Engineer: What is the target?

Analyst: A DUF1877 family protein from Myxococcota, possibly a single domain of it.

Engineer: Here is its sequence: MGAGLLKQIIGIYIRMDREEIHRLRDDPEILPKYDPRVAITDGRGIDLGRSWEELGVFLDGGVALPDHGPTVGDQPMPSTDERAAWSYIEPERVVEMAEELTAMRRREFKSRYKVDPEDTQDSLPAARTGGWGNRGAYLYSKLRMLADHFAAAADHGQGMLVRIGERV

And the starting design, a 77-residue minibinder: SDEDEEVLEKILELIRAFIFMVKREVKQFLKDHPDPDDDNIEEFLRKLKFQYKIFKLQVRDVLDNDDDDDDDDDDDD

Where is the site?

Analyst: The binder's two helices face a surface of strands, loops and helix, where the target's nonpolar Ile9, Trp52 and Pro76 mix with charged Arg50, Asp67 and Glu166. Every structure and binding effect here is computed, so however believable, none is a measurement.

Engineer: The first trial mutates the binder's second helix with K47S, I54F, R60I and N65V. Lys47 grazes the target's Asp67, Ile54 rests on its Trp52, Arg60 pairs with its Glu166, and Asn65 meets its Arg50. What happens?

Analyst: Predicted affinity falls sharply, and no reliable pose emerges. Phenylalanine may crowd the space at 54, and isoleucine cannot form a salt bridge, but no mutation can be blamed individually.

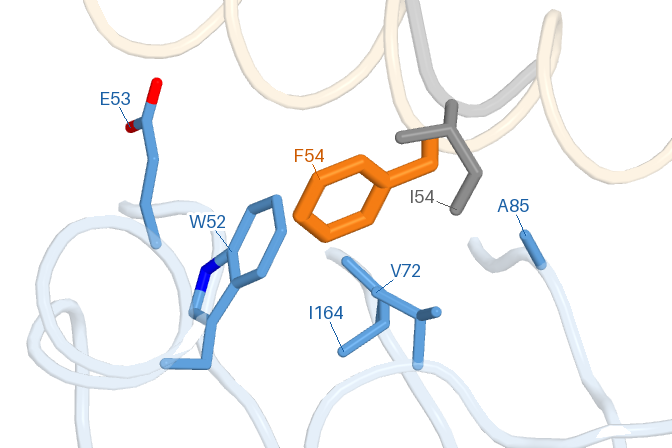
I54F, with the variant overlaid on the earlier pose near the target's Trp52 and Ile164 (old side chain gray, new orange, target residues blue). In every panel, a dashed line is a polar contact in that particular model; the text follows the consensus of the predictions, so the two can differ.

Engineer: What about R24V, K53I and D69E? Arg24 brushes the target's Val63 and Leu65, Lys53 hydrogen-bonds to its backbone at Asp81 and Ala84, and Asp69 has no stable partner.

Analyst: This variant underperforms in silico, and its placement is uncertain. Isoleucine's side chain cannot donate hydrogen bonds, which is one possible cause.

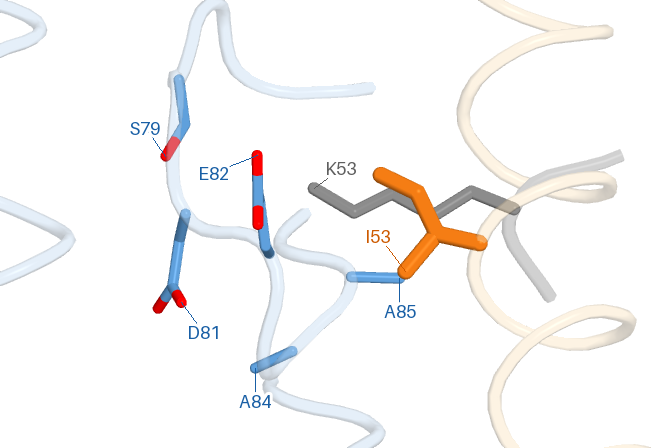
K53I beside the target's Asp81, Ala84 and Ala85.

Engineer: Next are K47Q, Q51R, R60Y and N65Q. Gln51 bonds to the backbone of the target's Asp67, while the others contact its Asp67, Glu166 and Arg50 as before.

Analyst: The set is predicted to be neutral, so the starting design stays. The pose shifts, with Gln47 bonding to the target's Asp74 backbone and Arg51 to its Pro66 backbone. Salt bridges to its Glu166 and Arg50 vanish, while one forms to its Lys7. Gains and losses may cancel.

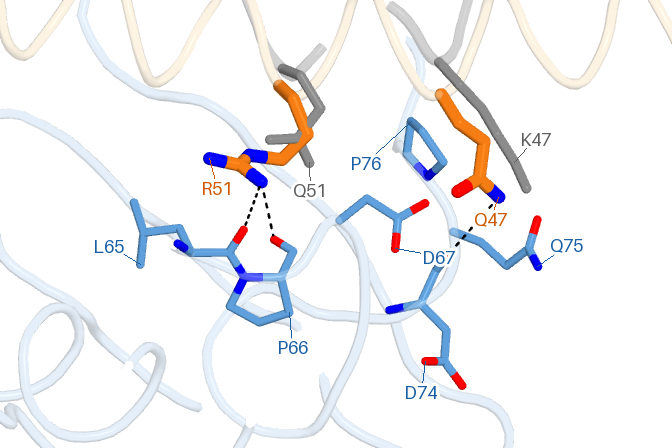
Q51R and K47Q near the target's Pro66, Asp67, Asp74 and Pro76.

Engineer: And A17K, R24Y, F50I and Q58N? Ala17 touches the target's Pro125, and Arg24 skims its Val63 and Leu65. Phe50 lies against its Pro76, Ala85, Trp86 and Ser87, and Gln58 meets its Trp52 and Glu53.

Analyst: Together they are expected to hurt badly, and the binder finds no dependable position. Isoleucine may cover that broad patch less well than a flat ring, though the other mutations could matter too.

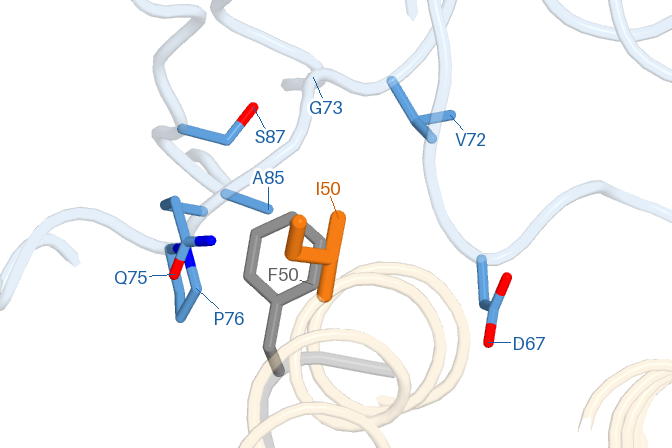
F50I among the target's Val72, Pro76, Ala85 and Ser87.

Engineer: How does R24Y fare alone, given the arginine's light contact with the target's Val63 and Leu65?

Analyst: Predicted affinity decreases, again without a trustworthy pose. So faint a contact doesn't explain that. Since the trial with valine here also suffers, arginine's charge or reach may matter.

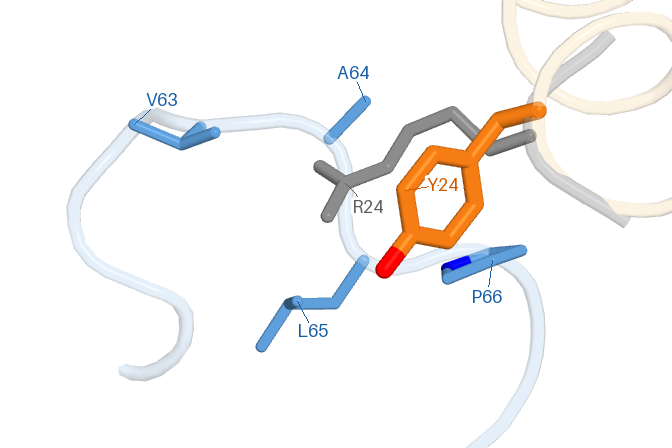
R24Y, with the variant overlaid on the earlier pose beside the target's Val63 and Leu65.

Engineer: Then D61E. Asp61 touches the target's Ile9 and pairs with its Arg50, close to its similarly charged Glu53.

Analyst: Predicted affinity rises sharply, making this the best design so far. Glu61 keeps the salt bridge, adds contact with the target's Gln8 and hydrogen-bonds to its Ile9 backbone. The extra methylene probably lets the carboxylate reach both partners while avoiding Glu53. The binder's Leu57 also gains the target's Arg83.

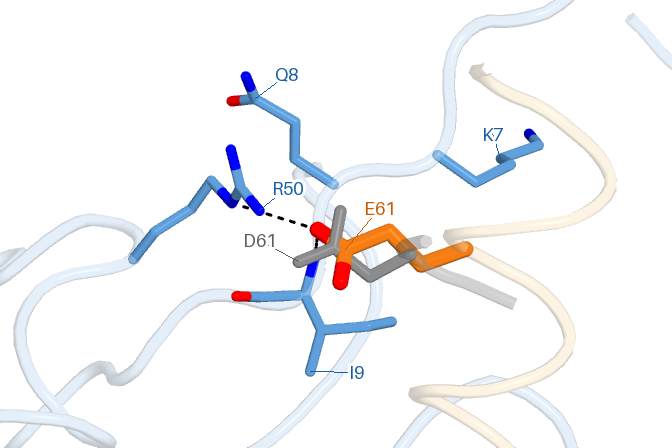
D61E with the target's Gln8, Ile9 and Arg50.

Engineer: Keeping Glu61, what of R16E, L57Y, Q58L and N65D? Arg16 has no regular partner, Leu57 nestles against the target's Ile9, Arg83 and Ala84, Gln58 meets its Trp52 and Glu53, and Asn65 grazes its Gln8.

Analyst: The combination is predicted to be strongly deleterious, with no credible pose. Tyrosine may be too bulky at 57, and leucine at 58 cannot hydrogen-bond to the target's Glu53. Neither explanation is tested separately.

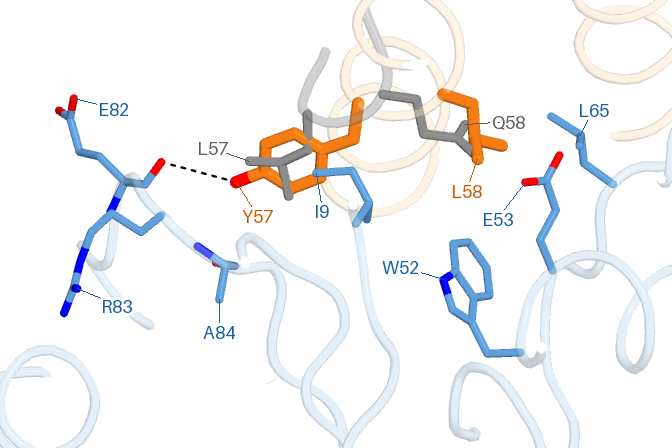
L57Y and Q58L near the target's Ile9, Trp52, Glu53 and Ala84.

Engineer: Now M21L, R46A and Q51H. Met21 brushes the target's Ala64 and Leu65, Arg46 leans on its Pro76, and Gln51 on its Asp67.

Analyst: This outperforms the best design so far in silico and replaces it. Leu21 settles on the target's Leu65, and His51 bonds to its Asp67 backbone. Ala46 hardly reaches its Pro76, but the binder's Phe50 gains its Val72. A closer fit along that loop may be responsible, though the credit is shared.

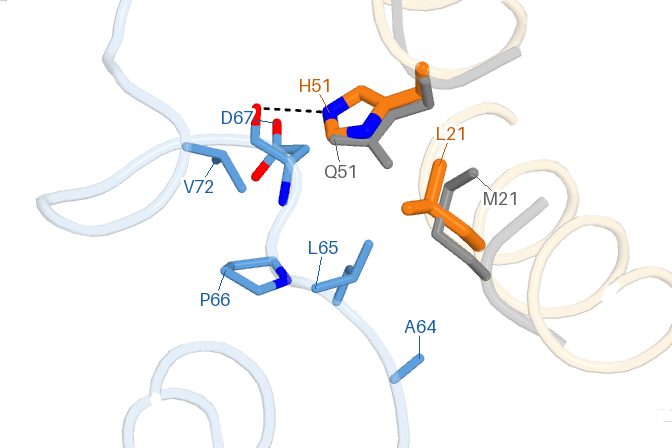
Q51H and M21L along the target's Leu65, Asp67 and Val72.

Engineer: From there, what do A17E, L21A and I54Y do? Ala17 now lacks a steady contact, Leu21 sits on the target's Leu65, and Ile54 on its Ile164.

Analyst: Predicted affinity falls steeply, and the pose is unresolved. Alanine offers less packing surface at 21. Both trials with an aromatic at 54 fare poorly, hinting at limited room, although both include other mutations.

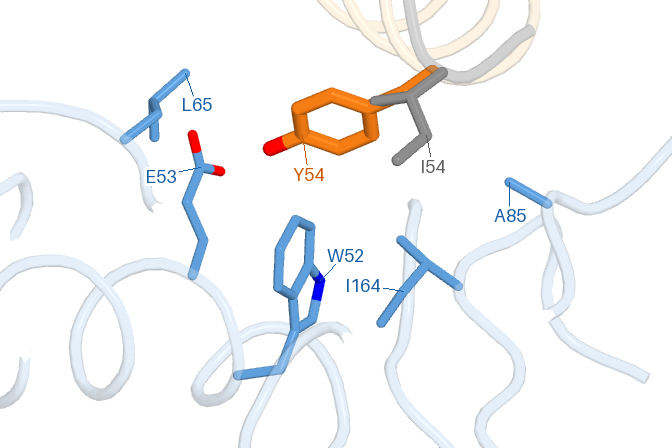
I54Y near the target's Trp52, Ala85 and Ile164.

Engineer: Consider E9K, E25L, K47R and K53Q. Glu9 has no lasting contact, Glu25 lies against the target's Asp67, Lys47 rests on its Pro76, and Lys53 meets its Asp81 backbone and Ala85.

Analyst: Predicted affinity increases, and all four carry forward. Leu25 touches the target's Asp67 without charge repulsion. Arg47 bonds to its backbone at Asp67 and Asp74, and Gln53 at Asp81, Glu82 and Ala84. Lys9 has no partner, and the binder's Asp64 loses a salt bridge to the target's Lys7. Charge relief and backbone bonding plausibly both contribute.

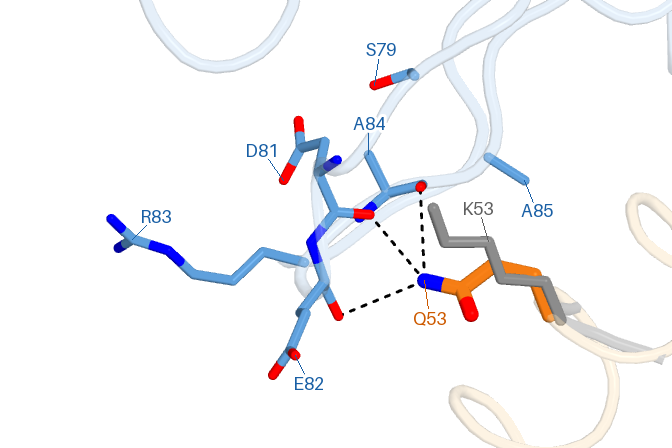
K53Q beside the target's Asp81, Glu82 and Ala84.

Engineer: What about E13R, on the first helix, where Glu13 has no consistent contact with the target?

Analyst: It is predicted to be neutral and isn't kept. Arg13 finds no partner either, which probably explains why reversing the charge matters so little.

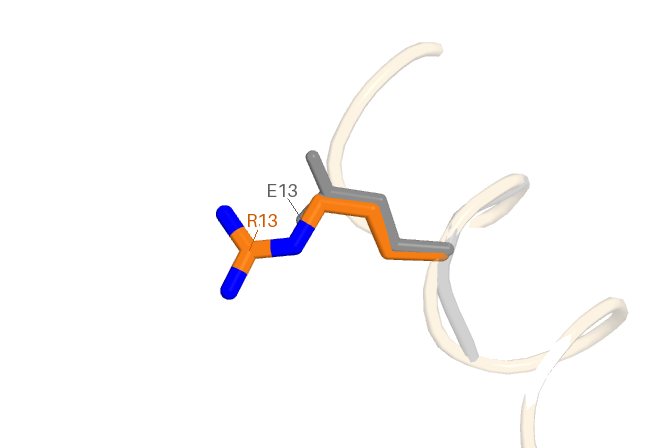
E13R, with no target residue near enough to draw.

Engineer: And L21F? Leu21 now lies against the target's Asp67.

Analyst: Predicted affinity holds steady, so leucine stays. Phe21 touches the same residue, as does the side chain or backbone of the binder's Arg47. The ring seems to fit without offering anything extra.

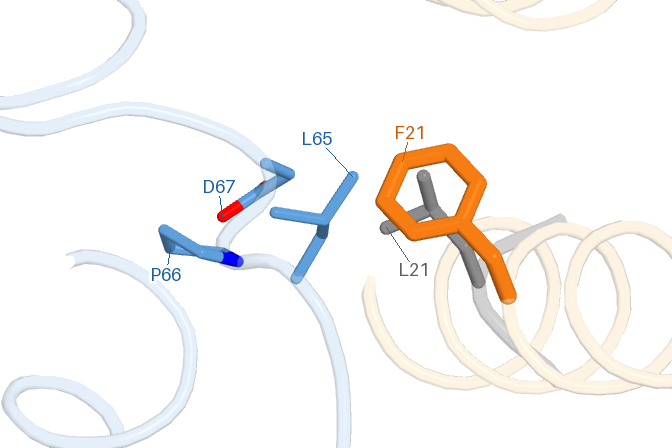
L21F beside the target's Leu65, Pro66 and Asp67.

Engineer: How about D68W? Asp68 only skims the target's Ala3 and Gly4.

Analyst: It is expected neither to help nor to hurt, and is set aside. Trp68 bonds to the target's Arg50 through its own backbone, which needs no indole ring, so the added bulk apparently goes unused.

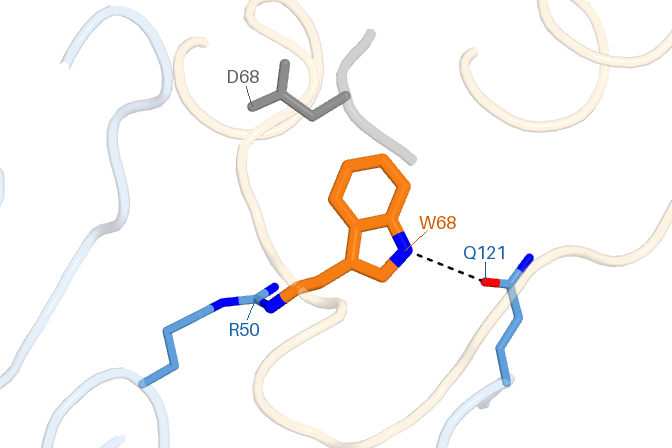
D68W near the target's Arg50 and Gln121, with the old binder overlaid on the new pose.

Engineer: Take R24Y, R47Y and Q53R. Arg24 now pairs with the target's Asp60 and bonds to its Leu65 backbone. Arg47 holds its backbone at Asp67 and Asp74, and Gln53 at Asp81, Glu82 and Ala84.

Analyst: This underperforms by a wide margin in silico. Tyr24 merely rests on the target's Asp67. Tyr47 keeps the backbone bond only to its Asp74, and Arg53 only to its Asp81. Packing seems a poor substitute for the lost polar contacts, consistent with R24Y alone.

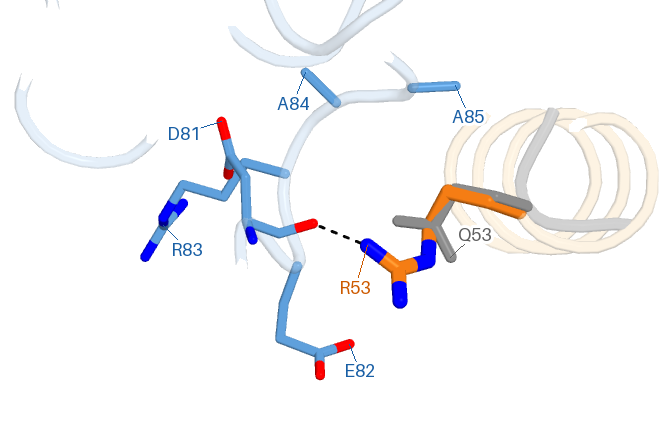
Q53R against the target's Asp81, Glu82, Ala84 and Ala85.

Engineer: What does N65F do? Asn65 currently has no stable partner.

Analyst: Predicted affinity is essentially unchanged, and asparagine remains. Phe65 just grazes the target's Gly4, probably burying too little surface to matter.

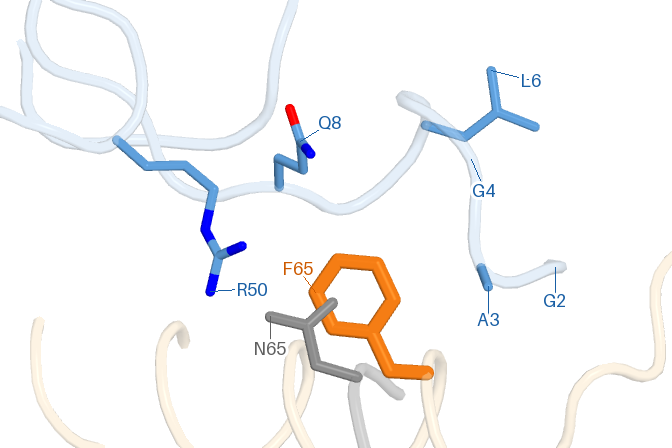
N65F near the target's Gly4, Gln8 and Arg50.

Engineer: Then F50H, L57I, E61D and D64E. Phe50 covers the target's patch from Val72 to Ser87, Leu57 meets its Ile9, Arg83 and Ala84, Glu61 holds its Ile9 backbone and Arg50, and Asp64 touches its Lys7.

Analyst: They are expected to hurt considerably. Asp61 loses both the hydrogen bond and the salt bridge. His50 bonds to the target's Trp86 backbone but gives up its Val72, Ile57 keeps leucine's partners, and Glu64 pairs with its Lys7. Shortening 61 is the likeliest cause, given the gain predicted for D61E alone.

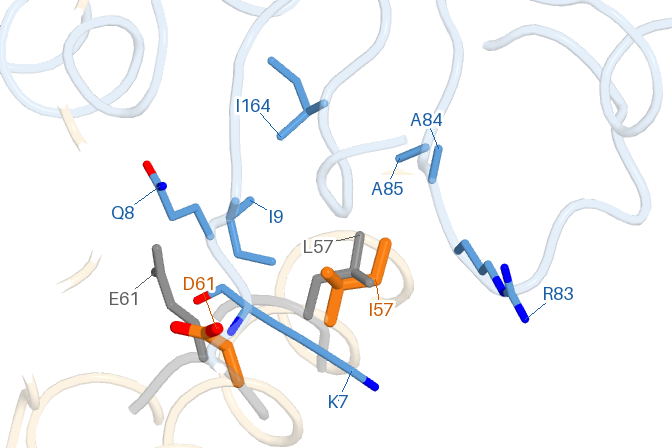
L57I and E61D near the target's Gln8, Ile9, Arg83 and Ala84.

Engineer: And L57G, D64S and N65D? Leu57 again sits on the target's Ile9, Arg83 and Ala84, Asp64 touches its Lys7, and Asn65 is unengaged.

Analyst: The trio is predicted to be deleterious. Gly57 scarcely reaches the target's Ile9, Ser64 still meets its Lys7, and Asp65 has no partner. The pose shifts, and the binder's Gln53 loses its bonds to the target's Glu82 and Ala84. Glycine probably leaves a gap and may loosen the helix.

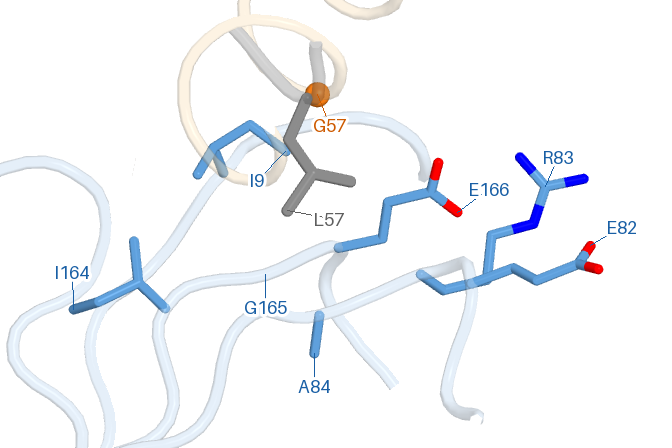
L57G facing the target's Ile9, Arg83 and Ala84.

Engineer: Which design is best overall?

Analyst: The one carrying E9K, M21L, E25L, R46A, K47R, Q51H, K53Q and D61E. It greatly outperforms the start in silico, and its interface is predicted with confidence.

Its sequence is: SDEDEEVLKKILELIRAFIFLVKRLVKQFLKDHPDPDDDNIEEFLARLKFHYQIFKLQVREVLDNDDDDDDDDDDDD

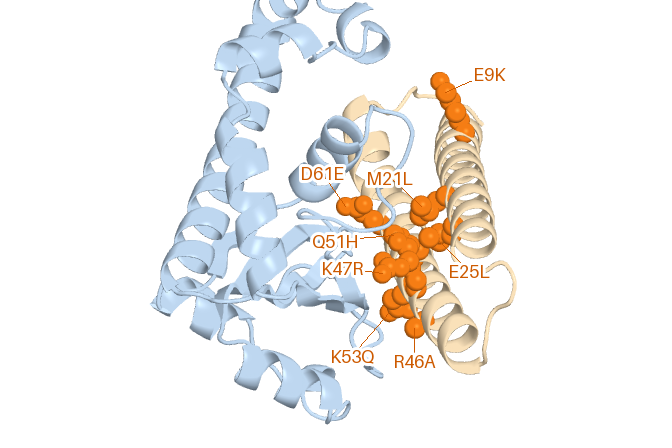
The final complex, with the target pale blue, the binder pale orange and side chains that differ from the start as orange spheres.

Engineer: So what does this target want from a binder?

Analyst: The predictions favor nonpolar packing surrounded by polar side chains that reach the target's backbone. The clearest preferences come from single mutations: glutamate at binder position 61, spanning the target's Ile9 and Arg50, and arginine at 24, which ends up holding its Asp60 and Leu65.

Grouped mutations give weaker evidence for the rest. On the binder's second helix, they favor Phe50 over the target's Pro76 patch, and medium aliphatic side chains at 54 and 57 against its Ile164 and Ile9. Arg47, His51 and Gln53 supply backbone hydrogen bonds, while Gln58 and Arg60 engage the target's Glu53 and Glu166. On the first helix, Phe20 covers the target's Val63 and Ala64, and Leu21 and Leu25 meet its Asp67, with phenylalanine also tolerated at 21.

The predictions argue against shortening Glu61 or replacing Arg24 and, more tentatively, against aromatics at 54 or 57, glycine at 57, and an acid at 25. The mutations tried at the peripheral positions 13, 65 and 68 bring no predicted gain on their own.